# Minibinder mutations against a cupin type-1 domain-containing protein

The target is a cupin type-1 domain-containing protein from Acidobacteriota, and the sequence used may be only one domain of it.

Target sequence: MRHTMLTTRRALTAMVFVIAMTVCSYAQSAGAGSAQRGPSSPARPFVVRTAQSLADLERRLQPDNKVEDLIGGEGMQTRVAVQHEKNRSGAAAELHDASDDVYYVLEGSATLTLGGKLESPREVEPGEWRSPRIVGGQTFEIKKGDLVVVPRGTPHQRSTAGQDFTMILIKVFAEPLPPAAKQRGASAGKEQKQ

Starting binder sequence: NLEDEIEDRLAQLDQLRAQFAGDDELAGDFDYMEEMLEYAQRRAERLRRAAEDSDSDSSSSASSASQLEAIRDKFNELSDEMFDVYREAMRRRQ

Nobody has measured binding for any of these designs; the structures and the better-or-worse calls are all computed predictions.

1. The first mutant carries L78V, and this mutation is predicted to weaken binding. Position 78 is in the binder's third helix, where L78 makes only slight contact with the target's R122. With V78 the model no longer settles on a trustworthy arrangement, so no new contacts can be read. Valine is smaller than leucine, and the likely problem is that it fills less space here. The start remains the current lead.

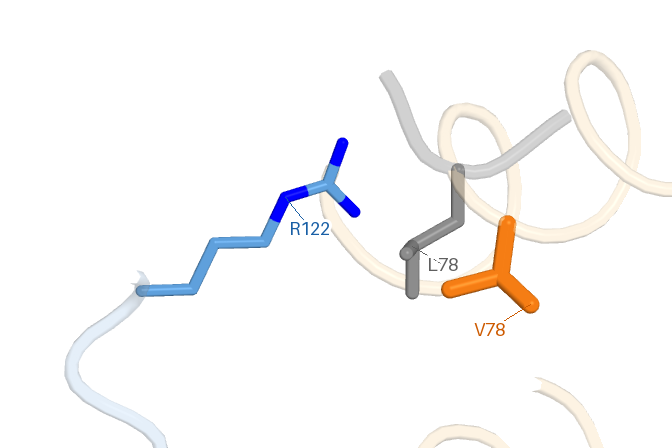
L78V on the binder, with the old side chain in gray, the new one in orange and the target's R122 in blue. These views use one predicted model apiece and draw its polar contacts as dashes; some don't hold up in repeat predictions, and the text doesn't count them.

2. The next mutant pairs Y32V with R42S, both in the second helix. The predicted outcome of the pair for engagement of the target is a loss. In the current lead, Y32 lies against the target's A92, R130, S131 and P132, while R42 has no lasting contact. The mutant's pose is too uncertain to show what V32 or S42 does. Valine has no aromatic ring to spread over that patch, which probably hurts, but the two mutations were made together and their shares can't be separated. The lead doesn't change.

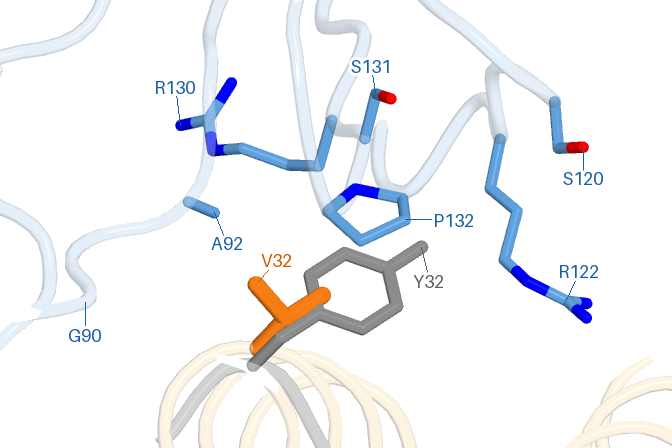
Y32V laid onto the earlier design's pose, with the target's A92, R130, S131 and P132 among the residues drawn.

3. Now, when it comes to D31N, in the second helix, predicted binding to the target gets better. D31 rests against the target's G90. N31 instead uses its side chain to hydrogen-bond to the backbone of S89. There is a price nearby: Y32 loses its contact with A92, and E35 loses its hydrogen bond to the backbone of A92. Asparagine is neutral where aspartate is charged, and an uncharged polar group may simply suit this stretch of target backbone better. D31N is carried forward as the current lead.

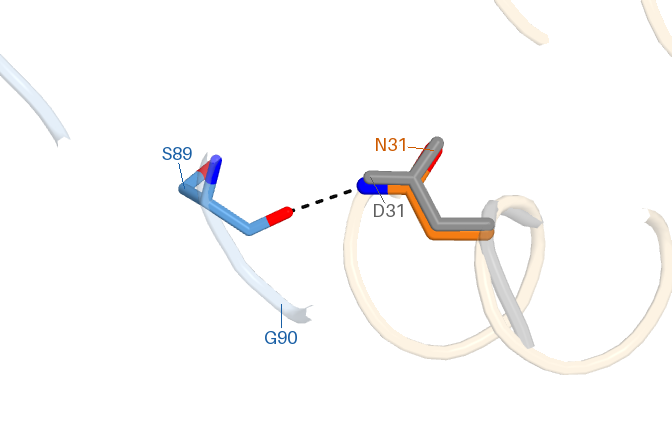
D31N on the binder, beside the target's S89 and G90.

4. Judged against the current lead, E81D confers diminished predicted binding to the target. E81 is in the third helix and forms a salt bridge with the target's R122. Aspartate keeps the negative charge but is shorter, and the model gives no dependable pose in which to look for the salt bridge. The likeliest reading is that D81 lacks the reach to hold R122 as glutamate does. The mutation is dropped.

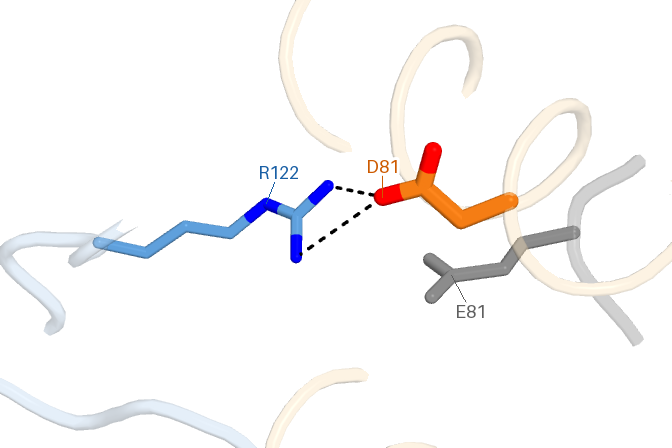
E81D on the binder, beside the target's R122.

5. This mutant has three mutations: G28I in the second helix, D55P in a loop and Q67E in the third helix. Upon this combination, the complex with the target is predicted to form more readily. G28 offers almost nothing to the target beyond a slight touch on G90, whereas I28 sits against P132 and R133. Neither position 55 nor position 67 has lasting target contact before or after. Elsewhere, M36 gains contact with the target's R122. The added hydrophobic surface of I28 is a plausible source of the gain, but no mutant tests it alone, so D55P and Q67E may contribute too. All three are carried forward.

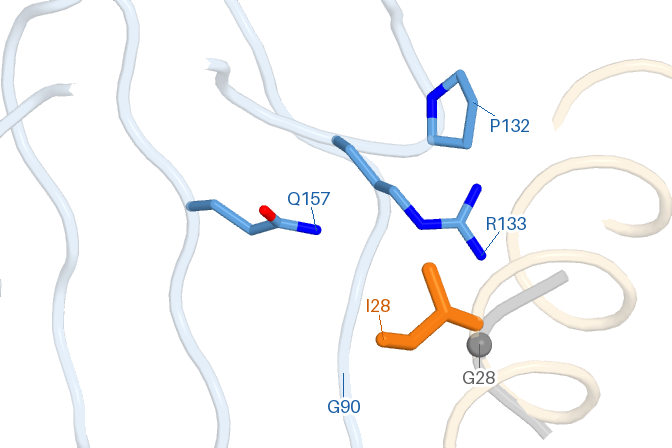
G28I on the binder, with the target's G90, P132 and R133 among the residues drawn.

6. M36V, in the middle of the second helix's contact surface, is predicted to improve binding. M36 lies against the target's R122, V124 and R130. V36 keeps R122 and V124 but gives up R130, while the neighboring Y32 regains its contact with A92. The contact changes are mixed and don't clearly account for the gain; a smaller hydrophobic side chain may just fit better beside V124. M36V joins the current lead.

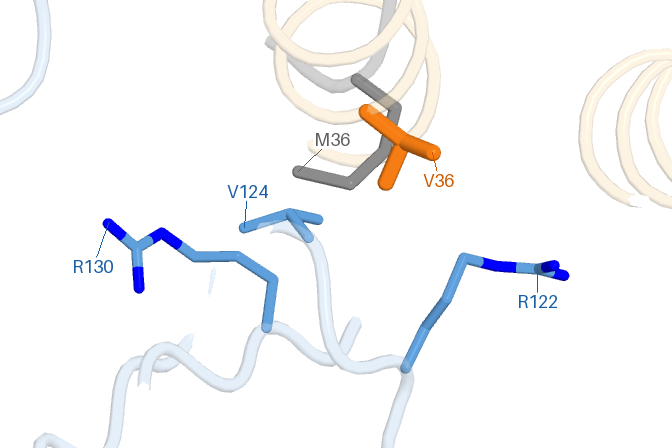
M36V on the binder, beside the target's R122, V124 and R130.

7. The next mutant carries D29L, near the start of the second helix. Its predicted outcome for engagement of the target is a loss. D29 forms a salt bridge with the target's R133. L29 sits against P132 instead, and the nearby E25 loses both its salt bridge and its backbone hydrogen bond to R133. The new hydrophobic contact apparently doesn't make up for the missing negative charge beside an arginine. D29 stays.

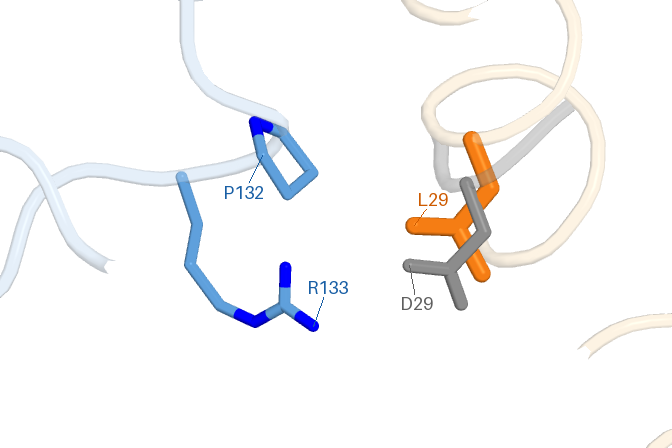
D29L on the binder, beside the target's P132 and R133.

8. Now, when it comes to R42E, in the second helix, predicted binding to the target stays about where it was. R42 does little more than graze the target's K190. E42 looks much busier: it contacts R184 and S187, with a salt bridge to the first and a hydrogen bond to the second. The contacts don't explain why all this adds nothing. It is a useful reminder that a new salt bridge on the model need not bring a predicted gain. The current lead is kept without it.

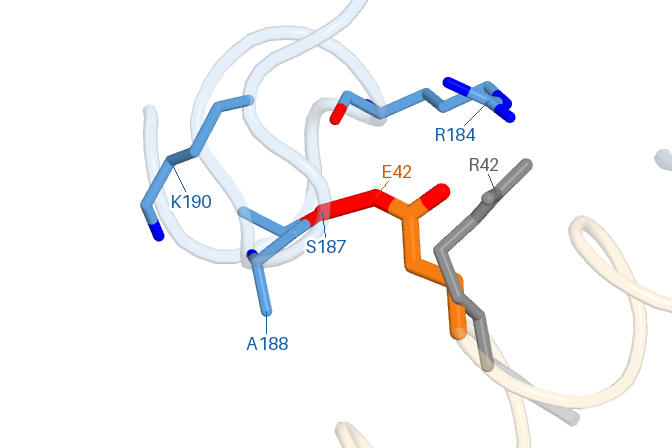
R42E on the binder, with the target's R184, S187 and K190 among the residues drawn.

9. This mutant combines I28L, N31T and E35R, all in the second helix. Judged against the current lead, the trio confers greatly diminished predicted binding to the target. Before the change, I28 rests on P132, N31 hydrogen-bonds to the backbone of S89 and G90, and E35 holds R130 in a salt bridge despite sitting close to the like-charged E94. None of the three replacements has a pose reliable enough to describe. E35R puts a positive charge where the target already has R130, a likely source of trouble, though the mutant can't say how much I28L or N31T adds. The lead is unchanged.

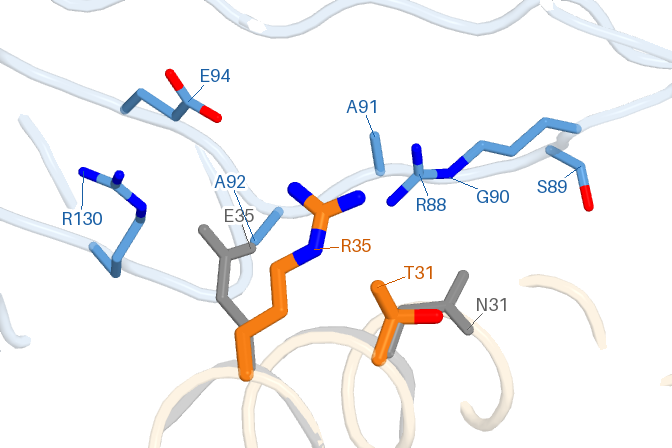
E35R and N31T laid onto the earlier design's pose, with the target's S89, G90, E94 and R130 among the residues drawn.

10. Here E35K and Y39H in the second helix are joined by K74I in the third. Upon these mutations, the complex with the target is predicted to form far less readily. E35 has its salt bridge with R130; Y39 lies against V124, E125 and R130 and hydrogen-bonds to R130; K74 only brushes R122 and E123. The model again gives no firm placement for the new side chains. K35 reverses the charge that pairs with R130, which probably counts against it, but the effects of Y39H and K74I can't be separated out. Nothing is carried forward.

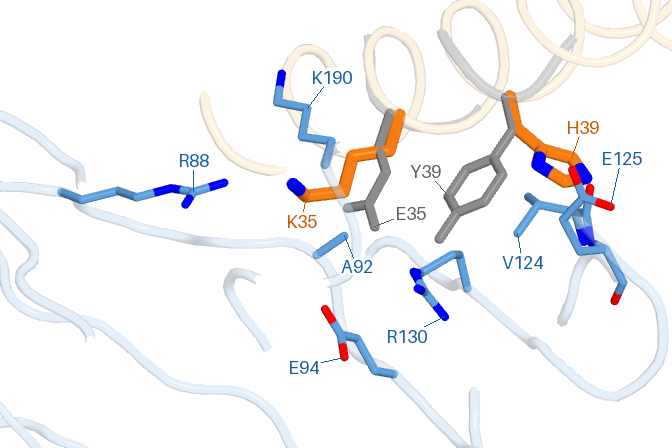
E35K and Y39H laid onto the earlier design's pose, with the target's E94, V124, E125 and R130 among the residues drawn.

11. N76R and L78V, both in the third helix, are predicted to weaken binding. Position 76 has no lasting target contact with either residue. V78 now rests on the target's R122, where L78 makes only slight contact, and Y39 gains contact with S187. The contacts therefore look a little better while the prediction is worse, and they don't explain the result. L78V also does worse alone in an earlier background, so it may be responsible here, but N76R has not been tried by itself. L78 and N76 both stay.

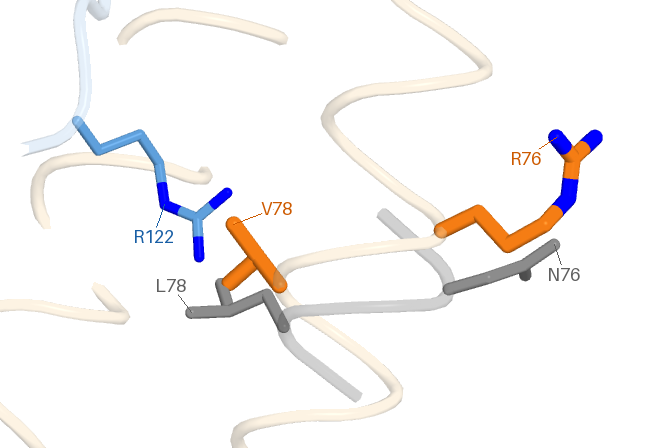
L78V and N76R on the binder, beside the target's R122.

12. The next mutant carries a single mutation, Y39R, in the second helix. Its predicted outcome for engagement of the target is a large loss. Y39 contacts V124, E125 and R130 and hydrogen-bonds to R130. R39 keeps no lasting contact with the target, and the whole binder is modeled in a different pose. A positive charge next to the target's R130 is the likely culprit. Since Y39R is alone here, the loss belongs to it. The current lead stands.

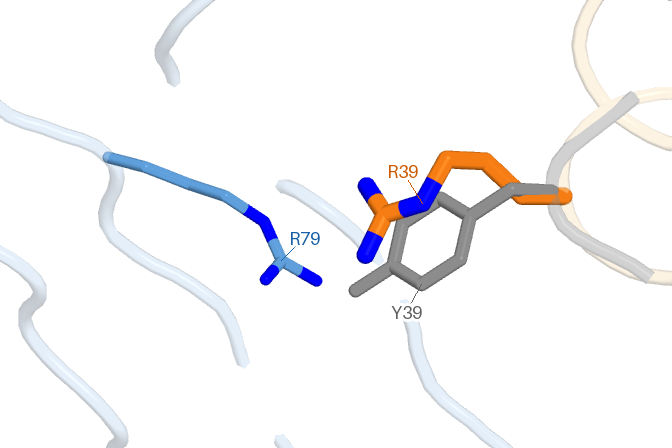
Y39R, with the old binder laid onto the new pose and the target's R79 drawn.

13. Now, when it comes to V36T, predicted binding to the target gets much worse. V36 sits in the second helix against the target's R122 and V124; T36 keeps V124 but loses R122. Threonine is close to valine in size but carries a polar hydroxyl, so the loss suggests that this spot wants a purely hydrophobic side chain. V36 is kept.

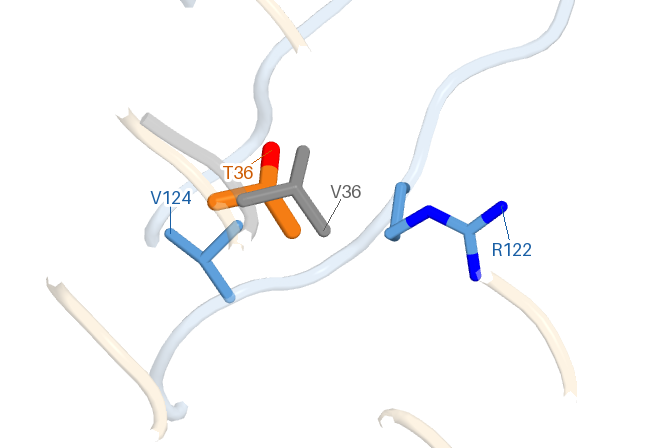
V36T on the binder, beside the target's R122 and V124.

14. This mutant pairs Y39I in the second helix with K74L in the third. Judged against the current lead, the pair confers much improved predicted binding to the target. I39 keeps the contacts of Y39 with V124, E125 and R130 but not the hydrogen bond to R130. L74 rests on R122 and V124, where K74 barely reached R122 and E123. The pose shifts: I28 regains R133, R43 gains a side-chain hydrogen bond to the backbone of V124, and V36 loses R122. Replacing a lysine near R122 with a hydrophobic residue removes a like-charge pairing, which may help, but the two mutations are never tested apart. Both enter the current lead.

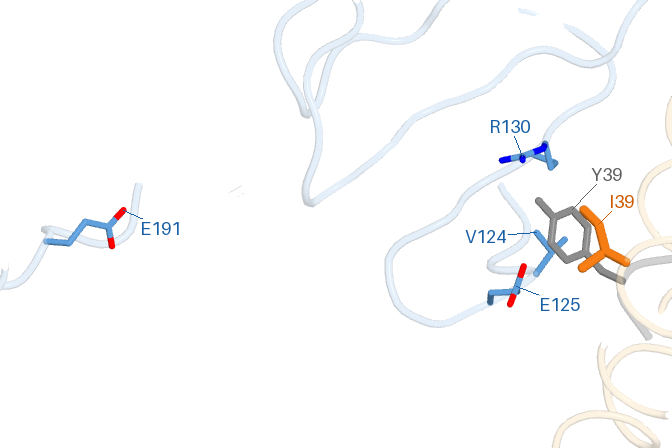
Y39I on the binder, with the target's V124, E125 and R130 among the residues drawn.

15. N31Q in the second helix is combined with E77D in the third. Upon this pair, the complex with the target is predicted to form about as readily as before. N31's hydrogen bonds to the backbone of S89 and G90 give way to light touches by Q31 on S89, G90 and A91. E77's salt bridge with R122 is reduced to a slight contact by D77. E35 also trades its salt bridge with R130 for contact with A92. The contacts look poorer on balance, and they don't show why the prediction holds steady. The lead stays as it is.

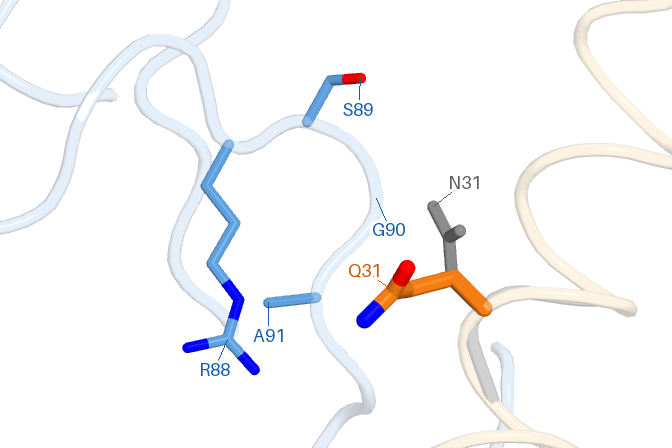
N31Q, with the old binder laid onto the new pose and the target's S89, G90 and A91 among the residues drawn.

16. Y32R and R46Q, both in the second helix, are predicted to weaken binding severely. In the current lead, Y32 hydrogen-bonds to R122 and lies against R130, S131 and P132, while R46 forms a salt bridge with E125. The mutant has no pose firm enough to show what replaces these contacts. R32 adds positive charge near two target arginines and Q46 gives up the charge that pairs with E125; either could hurt, and the mutant doesn't say which matters more. Both mutations are dropped.

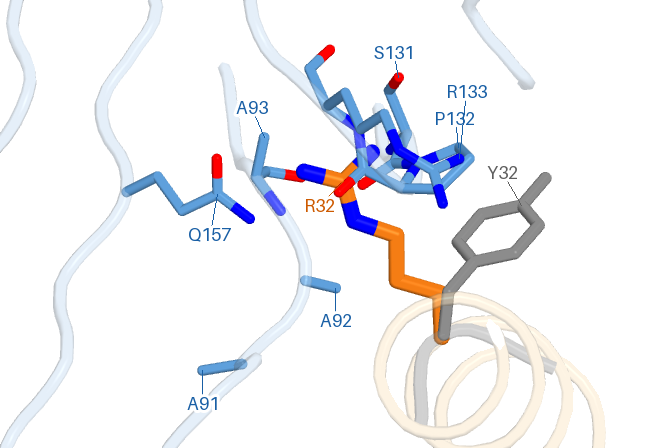
Y32R laid onto the earlier design's pose, with the target's A92, S131, P132 and R133 among the residues drawn.

17. The last mutant carries Y32Q alone. Its predicted outcome for engagement of the target is a large loss. Q32 still touches S131 and P132 and picks up A92, but it loses both the hydrogen bond to R122 and the contact with R130. The pose shifts, and V36 regains R122. Glutamine is polar and has no aromatic ring, so it is probably a poor stand-in for tyrosine on this patch. Y32 stays.

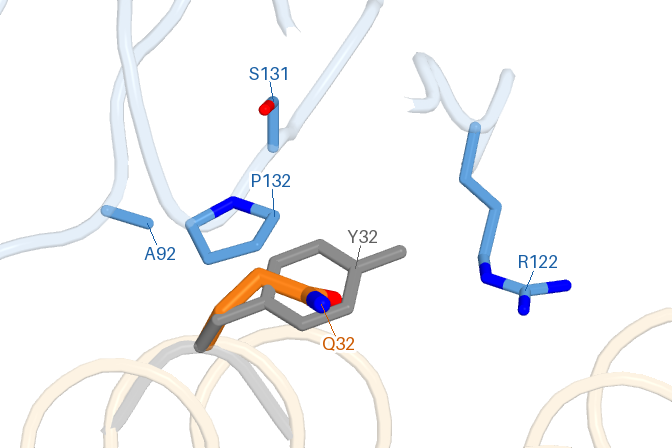
Y32Q, with the old binder laid onto the new pose and the target's A92, R122, S131 and P132 drawn.

The best design is therefore the lead set by Y39I and K74L. It differs from the start by G28I, D31N, M36V, Y39I, D55P, Q67E and K74L, and it is predicted to bind far better.

Final binder sequence: NLEDEIEDRLAQLDQLRAQFAGDDELAIDFNYMEEVLEIAQRRAERLRRAAEDSPSDSSSSASSASELEAIRDLFNELSDEMFDVYREAMRRRQ

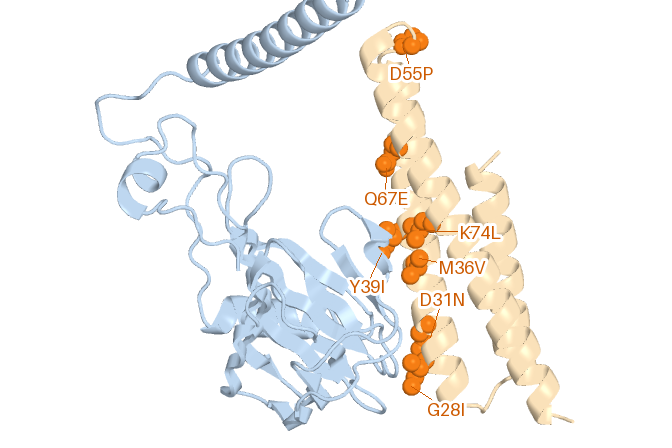
The whole final complex, with the target in pale blue, the binder in pale orange and the side chains that differ from the start as orange spheres.

**What this target wants from a binder**

The predictions favor a second helix that carries most of the interface, backed by a few residues of the third. The target shows many arginines, and acids on the binder answer them: E25 and D29 at R133, E35 at R130, E77 and E81 at R122. Losing the acid at 29 is costly by itself, and so is shortening the one at 81. Shortening the one at 77 is tolerated alongside N31Q. Reversing the charge at 35 appears only in mutants that fail badly with other mutations present, so caution there is sensible but not proven. R46 pairs with the target's E125 and is best kept, on similarly shared evidence.

Between these charges the target favors hydrophobic side chains. Position 36 wants a purely hydrophobic one, with valine ahead of methionine and threonine a poor choice. Isoleucine at 39 and leucine at 74 do very well as a pair, and isoleucine at 28 belongs to a winning trio. Leucine is the safer choice at 78. Position 32 wants tyrosine: glutamine fails alone, and valine and arginine fail in company. At 31, a neutral polar residue is favored over aspartate, with asparagine the tested choice.

Above all, avoid placing new positive charge near R122 and R130, as the arginine at 39 shows most clearly. And don't count contacts as gains in themselves: R42E adds several and is predicted to change nothing.